Mutating an antibody Fv against a ribonuclease P protein

The binder covered a surface of the ribonuclease P protein component from Clostridia made up of one face of a helix, the strands beside it and nearby loops. Basic side chains lay there alongside aromatic and aliphatic ones. All structures and outcomes described here were computed, not measured.

Target sequence: MLPKDRRLRKRADFRKVYQHGRSLAGRYLVVYYLNSGKNKTRFGFSISKKIGKAHERNRIKRTLREVCRKNLRQFKEGFDIIFIARSKIKGINYHGVEKDLLKLSRRANISDKR

Starting Fv: VH: QVQLQQSGPELEKPGASVKISCKASGYTSDEEMMNWVKQSHGKSLEWIGLIIDQFGVNSYNQKFRGKATLTVDKSSSTAYMDLLSLTSEDSAVYFCARNGFDGDPEDYWGSGTPVTVSS VL: DIELTQSPAIMSASPGEKVTMTCSASSSSGYMHWYQQKSGTSPKRWIYDASNQDSGVPGRFSGSGSGNSYSLTISSVEAEDDATYYCQQFRGNRTTFGSGTKVEIK

Backbone model:
């Protein structure tokens, strides 16, 4: 489970990332990211209703949180990060999501190189 | 399926203001954005700005700050663009265009609203 | 500020010819789309994320490139391909369009 102090939750914080951040697209995810000036990197997640029913969206959200938790040490500190699920993510297992998420994060320079 | 209906042609005098509407029909997600684009006769596409109503985000091309104002009426699913202090340089076709955050191929465009500013 | 330079501005082609147009970006951040606009109509997104065809796009259209340099190729042009093609870079909260390449089919 991703610790609560690592979760981006407030609407105002999402607004700041969307208003001032940058974005890149991967195969299954889009990332928005902003240097927040805070000590700890935080993660937000967005799964559109068009992707599936609530239980499917919750399963995808839990997968994304677990990928971020397991790989937390690879992320640079000081970022607010939002991962957005693309429709192609349906049916993709943990390892496929993890691979895409980490590749995208390296491209965005919000995580260290291997 | 989203469809975007834009208001009809406008003919205005220099110094006037105009309000262009773009009504979305069909189901739309709060996690989408509305863009506005200018195309002068015989010229390329020029991005004016976007609005993400769900999060209160407005982002403008610096060239259009003070010229264009973007708003949304959620109850009618209608986006608006106000153009202020019109000049002949504002004569163009103005498009609304909608896309999602996820970059998927559901990019929808209105048919455009011609604005003619006569001297 | 992102600038997108498209080349050539105008080209002519006969049916069956292969054509290639380019789009150069001043910055490599963001992701690139291609739009087709026929005279008197709204633009339509044609290629998304550099190389993926949008729905209904003929197989003769292919996109390629990454970073600062992108291209759109029509392997064998047809009369219906007469249009202006724009590249567009999307960066989440900002968008930039290229100057366009007008393709005229003889």
């Amino acid at each position: 489970m991703l610790p609560k102090d690592r979760r981006l939750r407030k609407r105002a914080d999402f607004r700041k990332v969307y208003q001032h951040g940058r974005s890149l697209a991967g195969r299954y995810l889009v990332v928005y990211y902003l240097n927040s000036g805070k000590n700890k990197t935080r993660f937000g997640f967005s799964i559109s209703k068009k992707i599936g029913k609530a239980h499917e969206r919750n399963r995808i959200k839990r997968t994304l949180r677990e990928v971020c938790r397991k790989n937390l040490r690879q992320f640079k500190e000081g970022f607010d990060i939002i991962f957005i699920a693309r429709s192609k993510i349906k049916g993709i297992n943990y390892h496929g999501v993890e691979k895409d998420l980490l590749k995208l994060s390296r491209r965005a320079n919000i995580s260290d190189k291997r | 399926q989203v469809q975007l209906q834009q208001s009809g042609p406008e003919l205005e005098k220099p110094g006037a203001s105009v309000k262009i509407s773009c009504k979305a029909s069909g189901y739309t997600s709060d996690e989408e954005m509305m863009n506005w684009v200018k195309q002068s006769h015989g010229k390329s596409l020029e991005w004016i700005g976007l609005i993400i109503d769900q999060f209160g985000v407005n982002s403008y091309n610096q060239k259009f700050r003070g010229k264009a104002t973007l708003t949304v009426d959620k109850s009618s699913s209608t986006a608006y663009m106000d153009l202020l202090s019109l000049t002949s340089e504002d004569s163009a076709v103005y498009f609304c265009a909608r896309n999602g955050f996820d970059g998927d191929p559901e990019d929808y465009w209105g048919s455009g609203t011609p604005v003619t500013v006569s001297s | 500020d992102i600038e997108l330079t498209q080349s050539p501005a105008i080209m002519s082609a006969s049916p069956g010819e292969k054509v290639t147009m380019t789009c150069s970006a001043s910055s490599s951040s963001g992701y690139m789309h291609w739009y087709q606009q026929k005279s008197g109509t709204s633009p339509k997104r044609w290629i998304y994320d550099a190389s993926n065809q949008d729905s209904g796009v003929p197989g003769r259209f292919s996109g390629s490139g990454s970073g600062n340099s992108y291209s759109l190729t029509i392997s064998s042009v047809e009369a219906e391909d007469d249009a202006t093609y724009y590249c567009q870079q999307f960066r989440g909260n900002r968008t930039t369009f290229g100057s366009g390449t007008k393709v005229e089919i003889k």

Binder residues carry the prefix H: (heavy chain) or L: (light chain) and are numbered sequentially along each chain. Unprefixed residues belong to the target. Each design was compared with the baseline, the best design up to that point.

Design 1. With H:F101W in CDR-H3, the complex was predicted to be less stable. Tryptophan lay against Tyr18 and Ile84, as phenylalanine had. New contacts with Lys50 appeared elsewhere, but H:Asp104 lost its salt bridge to Arg86, suggesting that the larger ring disturbed its loop.

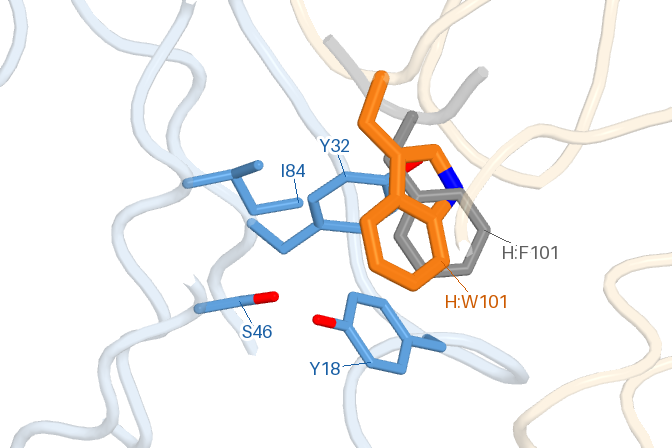
H:F101W with Tyr18, Tyr32 and Ile84, showing the old side chain in gray, the new in orange and target residues in blue. Only one of the repeated predictions is pictured each time, with dashes for its possible hydrogen bonds; only those that persist from model to model count as bonds in the text.

Design 2. H:Y27H left the Fv an about equally good binder in the model. Neither ring made lasting contact from this CDR-H1 position, and H:Glu31 lost its hydrogen bond to Ser46 at little apparent cost. The baseline was unchanged.

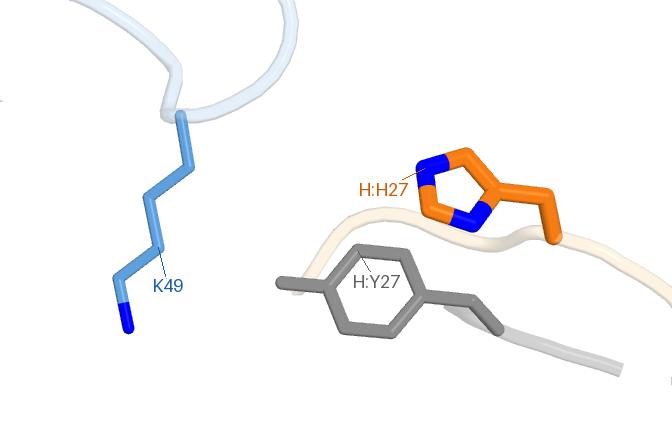
H:Y27H shown with Lys49.

Design 3. H:E31L was predicted to benefit binding. In CDR-H1, glutamate's hydrogen bond to Ser46 gave way to leucine resting against Ser48, and neighboring H:Asp30 gained a hydrogen bond to Ser48. A nonpolar side chain may have settled there more easily than a charged one, which is costly to strip of water. This design became the baseline.

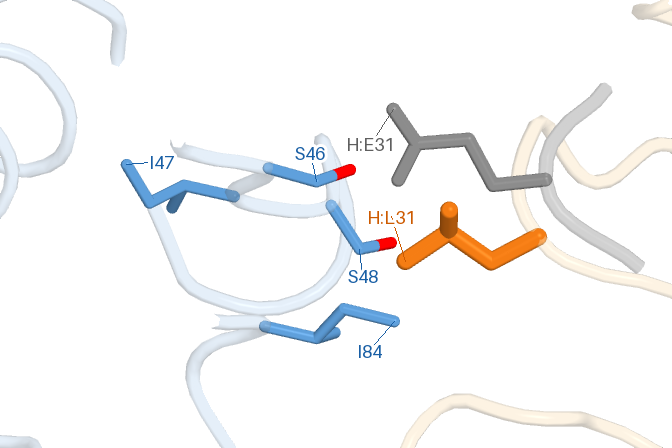
H:E31L shown with Ser46, Ile47, Ser48 and Ile84.

Design 4. Variant L:F90Y showed a large loss in predicted affinity. The CDR-L3 phenylalanine had only grazed Tyr32, and tyrosine grazed both Tyr32 and Ser23. However, the backbone of L:Gly92 lost its hydrogen bond to Tyr32, so the added hydroxyl may have unsettled the loop.

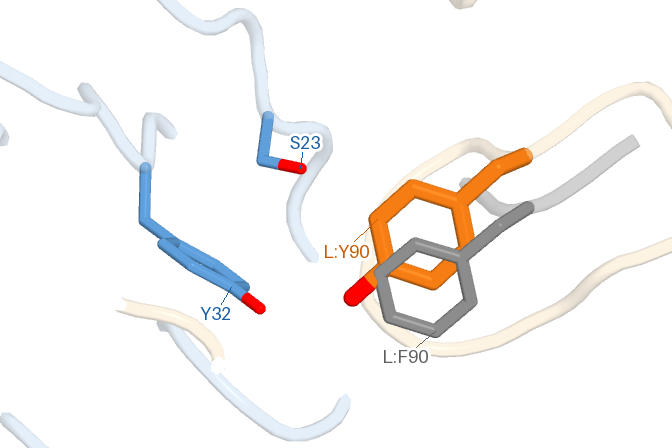
L:F90Y shown with Ser23 and Tyr32.

Design 5. Once the binder acquired H:F55S, the modelled complex was far less stable. The CDR-H2 phenylalanine had lain across Phe14, Arg15 and Tyr18 on the helix, whereas serine reached only Tyr18. The Fv shifted, losing contacts with Arg11 and Ser48. The broad ring probably served as an anchor that a small polar side chain could not replace.

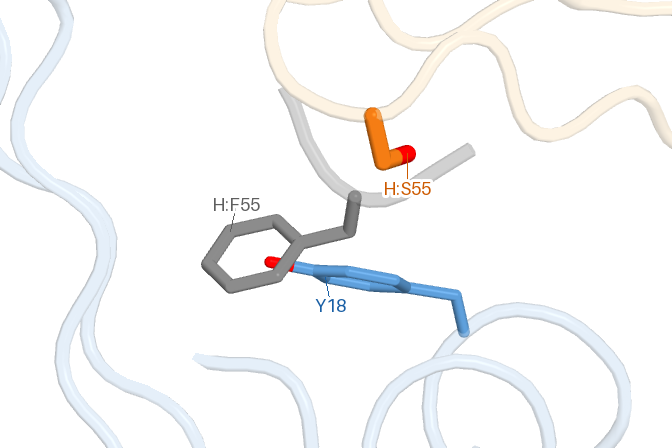
H:F55S shown with Tyr18, with the old binder laid onto the new pose.

Design 6. H:D102I made the Fv a much weaker binder in the prediction. The CDR-H3 aspartate had formed a salt bridge with Lys50. Isoleucine instead met Leu24 in a displaced Fv that had lost its Arg11 and Ser48 contacts. A bulky, branched side chain may have fitted the original loop arrangement poorly.

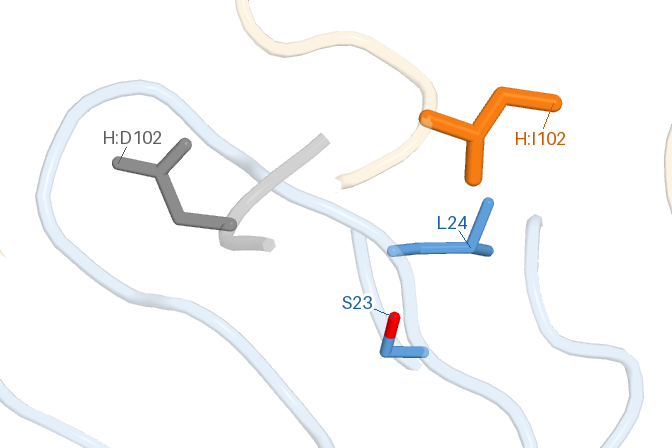
H:D102I shown with Ser23 and Leu24, with the old binder laid onto the new pose.

Design 7. Together, H:D102Q, L:S29G and L:Y31D were expected to be highly detrimental to binding. The Fv docked differently, with H:Gln102 against Leu24 and no longer paired with Lys50. In CDR-L1, L:Asp31 lost the tyrosine's nonpolar contacts with Leu24 and Ala25, while position L:29 still only brushed Arg22. No single mutation could be blamed.

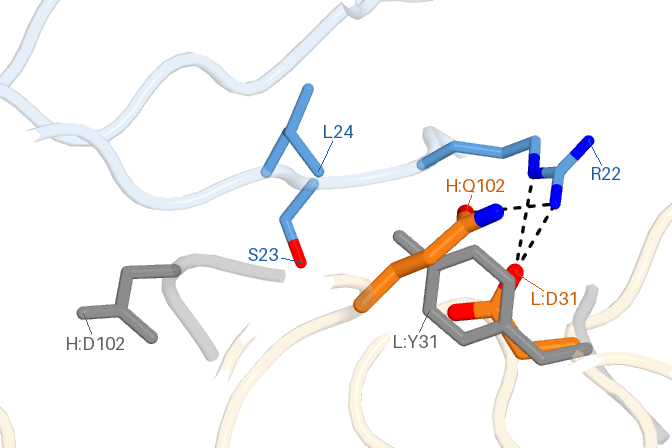
H:D102Q and L:Y31D shown with Arg22, Ser23 and Leu24, with the old binder laid onto the new pose.

Design 8. The variant combining H:N58Y, H:D102S and L:G30Y showed a steep fall in computed affinity. H:Tyr58 lost the backbone hydrogen bond that asparagine had made to Gln19, and H:Ser102 traded the Lys50 salt bridge for a backbone bond to Ala25. L:Tyr30 gained packing and a hydrogen bond with Arg22, but the Fv moved and gave up contacts with Arg11 and Ser48. The new contacts evidently did not compensate.

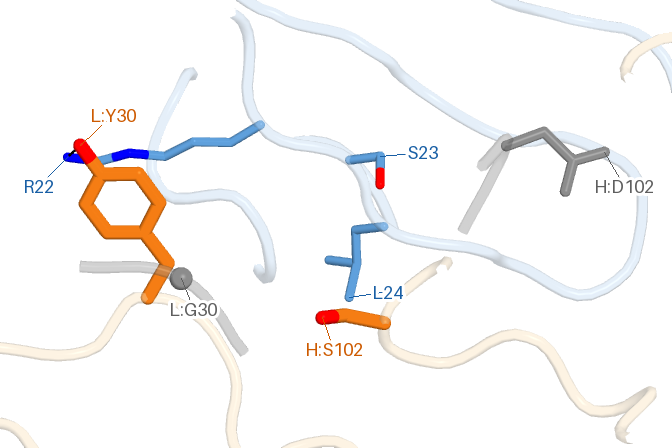
H:D102S and L:G30Y shown with Arg22, Ser23 and Leu24, with the old binder laid onto the new pose.

Design 9. With H:G103T, H:D104R and L:S29T, the complex was predicted to be much less stable. The Fv could not be placed reliably, so new contacts were unknown. Previously, the H:Gly103 backbone had bonded to Arg86, and H:Asp104 had engaged both Arg86 and Ser87. An arginine facing Arg86 would plausibly be repelled, although that mutation was not tested alone.

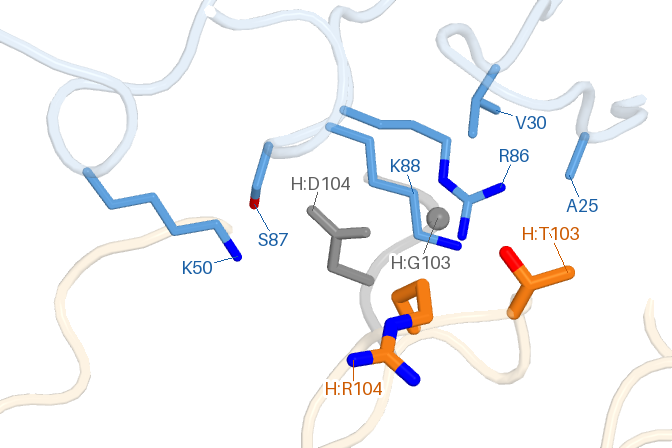
H:D104R and H:G103T shown with Lys50, Arg86 and Ser87, with the variant laid onto the earlier design's pose.

Design 10. H:F101V, L:R91D and L:N93T left a far weaker predicted binder, again with no dependable placement. In the baseline, H:Phe101 had contacted Tyr18, Tyr32 and Ile84, and L:Asn93 had hydrogen-bonded to the backbone of Tyr18, Gln19 and Gly21. Shortening both side chains may have outweighed any benefit of removing the positive charge of L:Arg91 near Arg22.

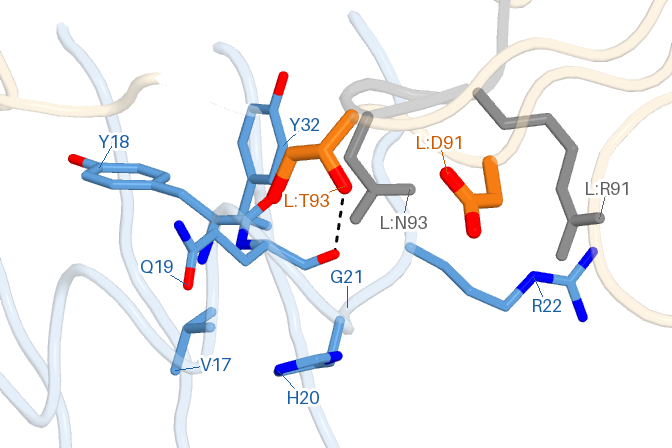
L:N93T and L:R91D shown with Tyr18, Gln19, Gly21 and Arg22.

Design 11. H:D30G, H:S59I and H:G103L were judged likely to harm binding greatly. H:Gly30 lost the hydrogen bond to Ser48, and H:Leu103 lost the backbone bond to Arg86. H:Ile59 fitted more closely against Gln19 than serine had, but the Fv shifted and H:Phe101 left Tyr18. Glycine at H:103 may have allowed a loop shape that larger residues resisted, though the mutations' effects could not be separated.

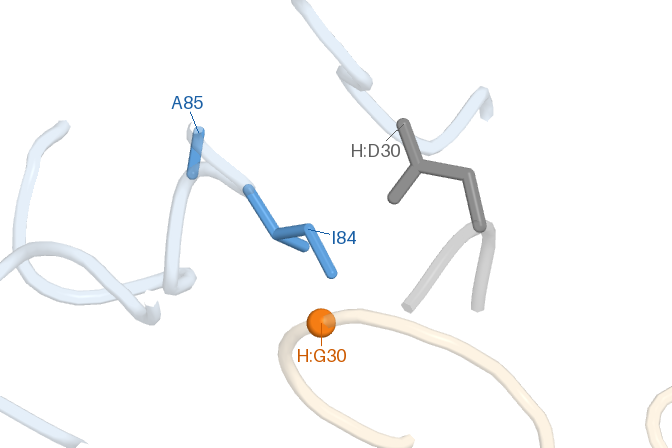
H:D30G shown with Ile84 and Ala85, with the old binder laid onto the new pose.

Design 12. The variant with H:D102G, L:G30N and L:R91N showed a gain in predicted affinity. H:Gly102 gave up the Lys50 salt bridge but bonded to Arg86 through its backbone. L:Asn30 lay against Leu24, which glycine had only skimmed. L:Asn91 removed the like charge near Arg22 and formed a backbone-to-backbone hydrogen bond with Ser23.

Relief of repulsion and a closer backbone fit could both have contributed, and the loss of the CDR-H1 contacts with Ser48 was tolerated. All three mutations joined H:E31L in the new baseline.

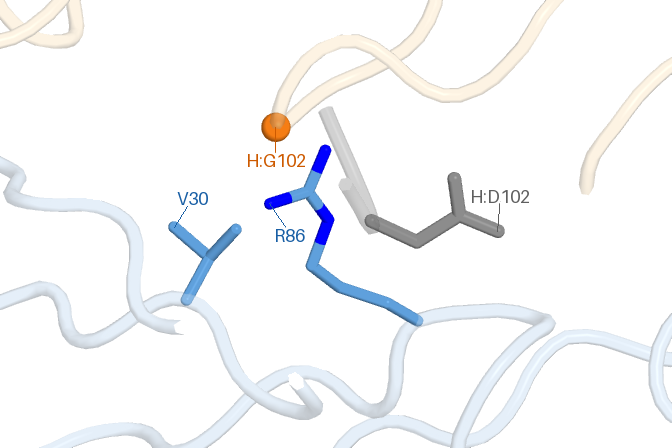
H:D102G shown with Val30 and Arg86, with the old binder laid onto the new pose.

Design 13. After H:Y27E, H:D30E and L:N93Q, the modelled complex was less stable. Neither glutamate found a lasting partner. L:Gln93 kept the backbone bonds to Gln19 and Gly21 and touched His20, but lost the bond to Tyr18. The longer amide may have matched this stretch of backbone less exactly.

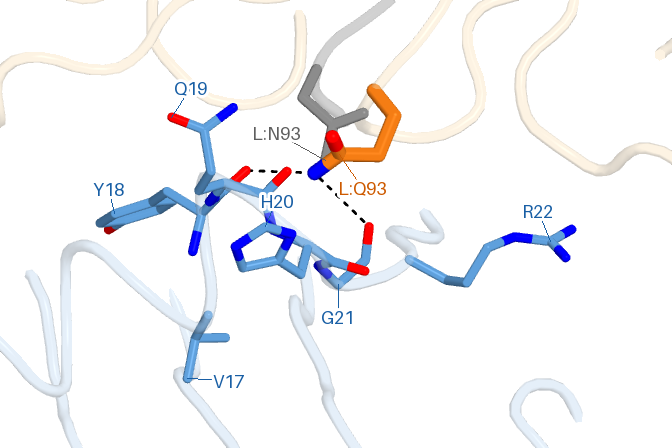
L:N93Q shown with Tyr18, Gln19, His20 and Gly21.

Design 14. H:F55Y, H:G102T and L:N91D made the Fv a weaker binder by prediction. H:Tyr55 preserved the ring's contacts along the helix and added a backbone bond to Arg15, while L:Asp91 kept the bond to Ser23. H:Thr102 lost glycine's bond to Arg86, making it a plausible but unproven cause.

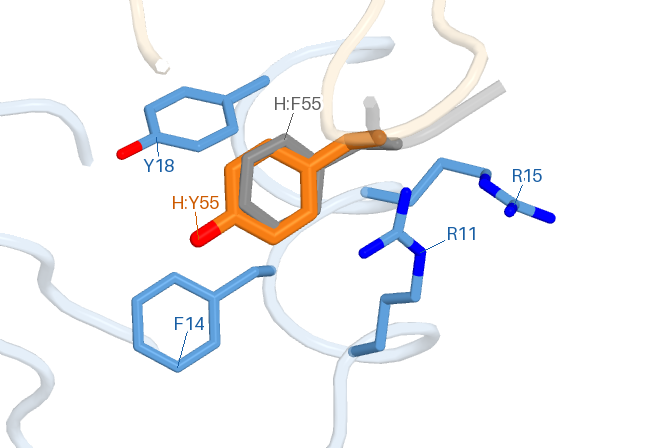
H:F55Y shown with Arg11, Phe14, Arg15 and Tyr18.

Design 15. L:N93L was predicted to be strongly detrimental. Leucine is close to asparagine in size but has no side-chain groups for hydrogen bonding. The bonds to the backbone of Tyr18, Gln19 and Gly21 disappeared, leucine lay against Tyr32 instead, and the shifted Fv lost its bond to Ser23. This single mutation pointed to the amide as an anchor for CDR-L3.

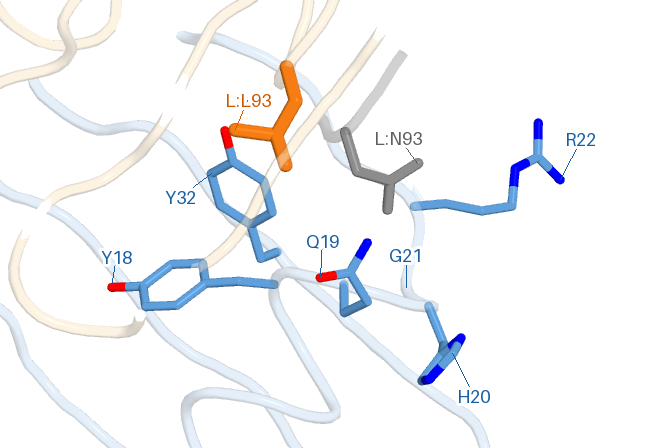
L:N93L shown with Tyr18, Gln19, Gly21 and Tyr32.

Design 16. The variant with H:I52F, H:G102T and L:Q53L showed a probable loss in computed affinity. H:Phe52 gained contact with Tyr18, while position L:53 still made no lasting contact. H:Thr102 met Val30 but again lacked the bond to Arg86, consistent with a preference for glycine there.

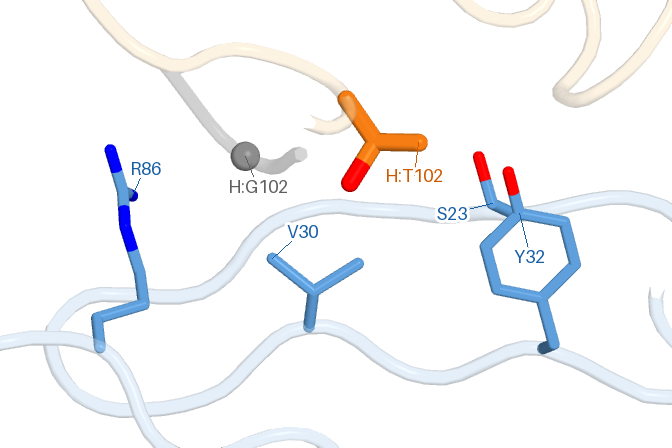
H:G102T shown with Val30, Tyr32 and Arg86.

Design 17. With L:F90I, the complex was expected to be far less stable. The ring's light contact with Tyr32 vanished, the Fv moved, and CDR-L3 lost hydrogen bonds from L:Asn91 to Ser23, L:Gly92 to Tyr32 and L:Asn93 to Gln19. Since tyrosine had also broken the L:Gly92 bond, phenylalanine probably mattered by holding the loop in shape.

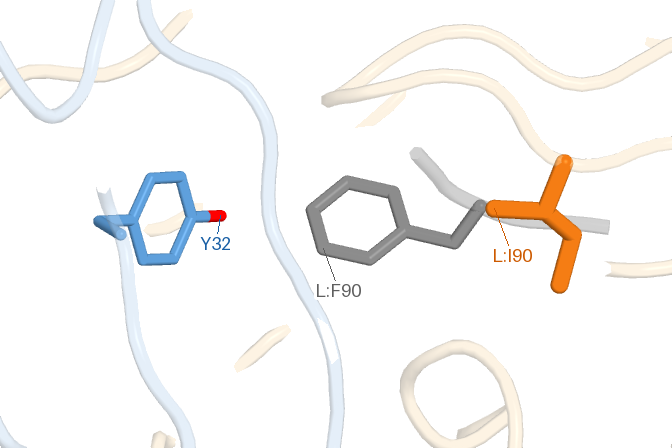
L:F90I shown with Tyr32.

Design 18. H:G56E, L:G92L and L:N93Y left the Fv a much poorer predicted binder, whose position on the target was uncertain. The two glycines had made backbone bonds to Arg15 and Tyr32, respectively, and L:Asn93 had held the target backbone around Gln19. Larger side chains may have crowded these close approaches.

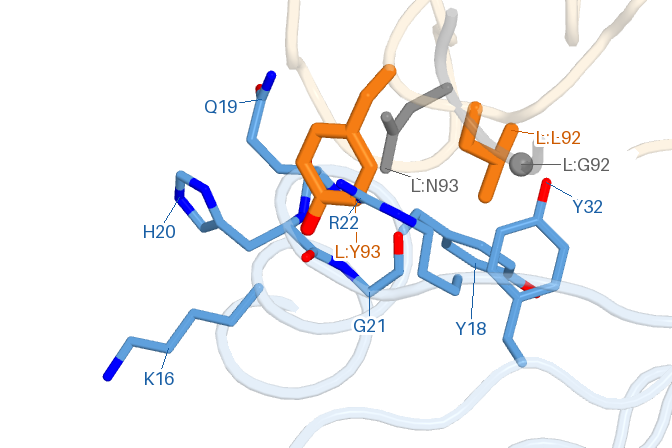
L:N93Y and L:G92L shown with Tyr18, Gln19, Gly21 and Tyr32, with the variant laid onto the earlier design's pose.

Design 12 was the best overall, carrying H:E31L, H:D102G, L:G30N and L:R91N. It was predicted to bind far better than the starting Fv, and its interface was modelled with confidence.

Final Fv: VH: QVQLQQSGPELEKPGASVKISCKASGYTSDLEMMNWVKQSHGKSLEWIGLIIDQFGVNSYNQKFRGKATLTVDKSSSTAYMDLLSLTSEDSAVYFCARNGFGGDPEDYWGSGTPVTVSS VL: DIELTQSPAIMSASPGEKVTMTCSASSSSNYMHWYQQKSGTSPKRWIYDASNQDSGVPGRFSGSGSGNSYSLTISSVEAEDDATYYCQQFNGNRTTFGSGTKVEIK

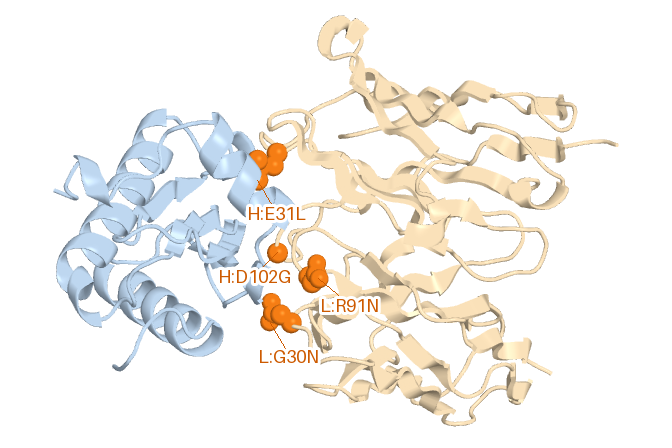
The final complex, with the target in pale blue, the binder in pale orange and side chains that differ from the start as orange spheres.

On this target, the predictions favored a broad aromatic ring at H:55 across the helix from Arg11 to Tyr18, and phenylalanine over tryptophan at H:101, near Tyr32. In CDR-L3 they favored asparagine at L:93 to bond with the backbone of Tyr18, Gln19 and Gly21, with phenylalanine at L:90 apparently supporting the loop. Leucine was preferred to glutamate at H:31, although its Ser48 contact did not persist.

In the best model, acidic side chains met the basic ones, with H:Asp104 and L:Asp49 at Arg86 and H:Glu106 at Lys50, while L:Asn30 and L:Tyr31 covered Leu24. Evidence from combined mutations also favored a neutral residue at L:91 and glycine at H:56, H:102, H:103 and L:92, where the backbone approached the target. The predictions argued against adding bulk at those glycines, placing positive charge near Arg22 or Arg86, and trading the H:55 ring or the L:93 amide for contacts elsewhere.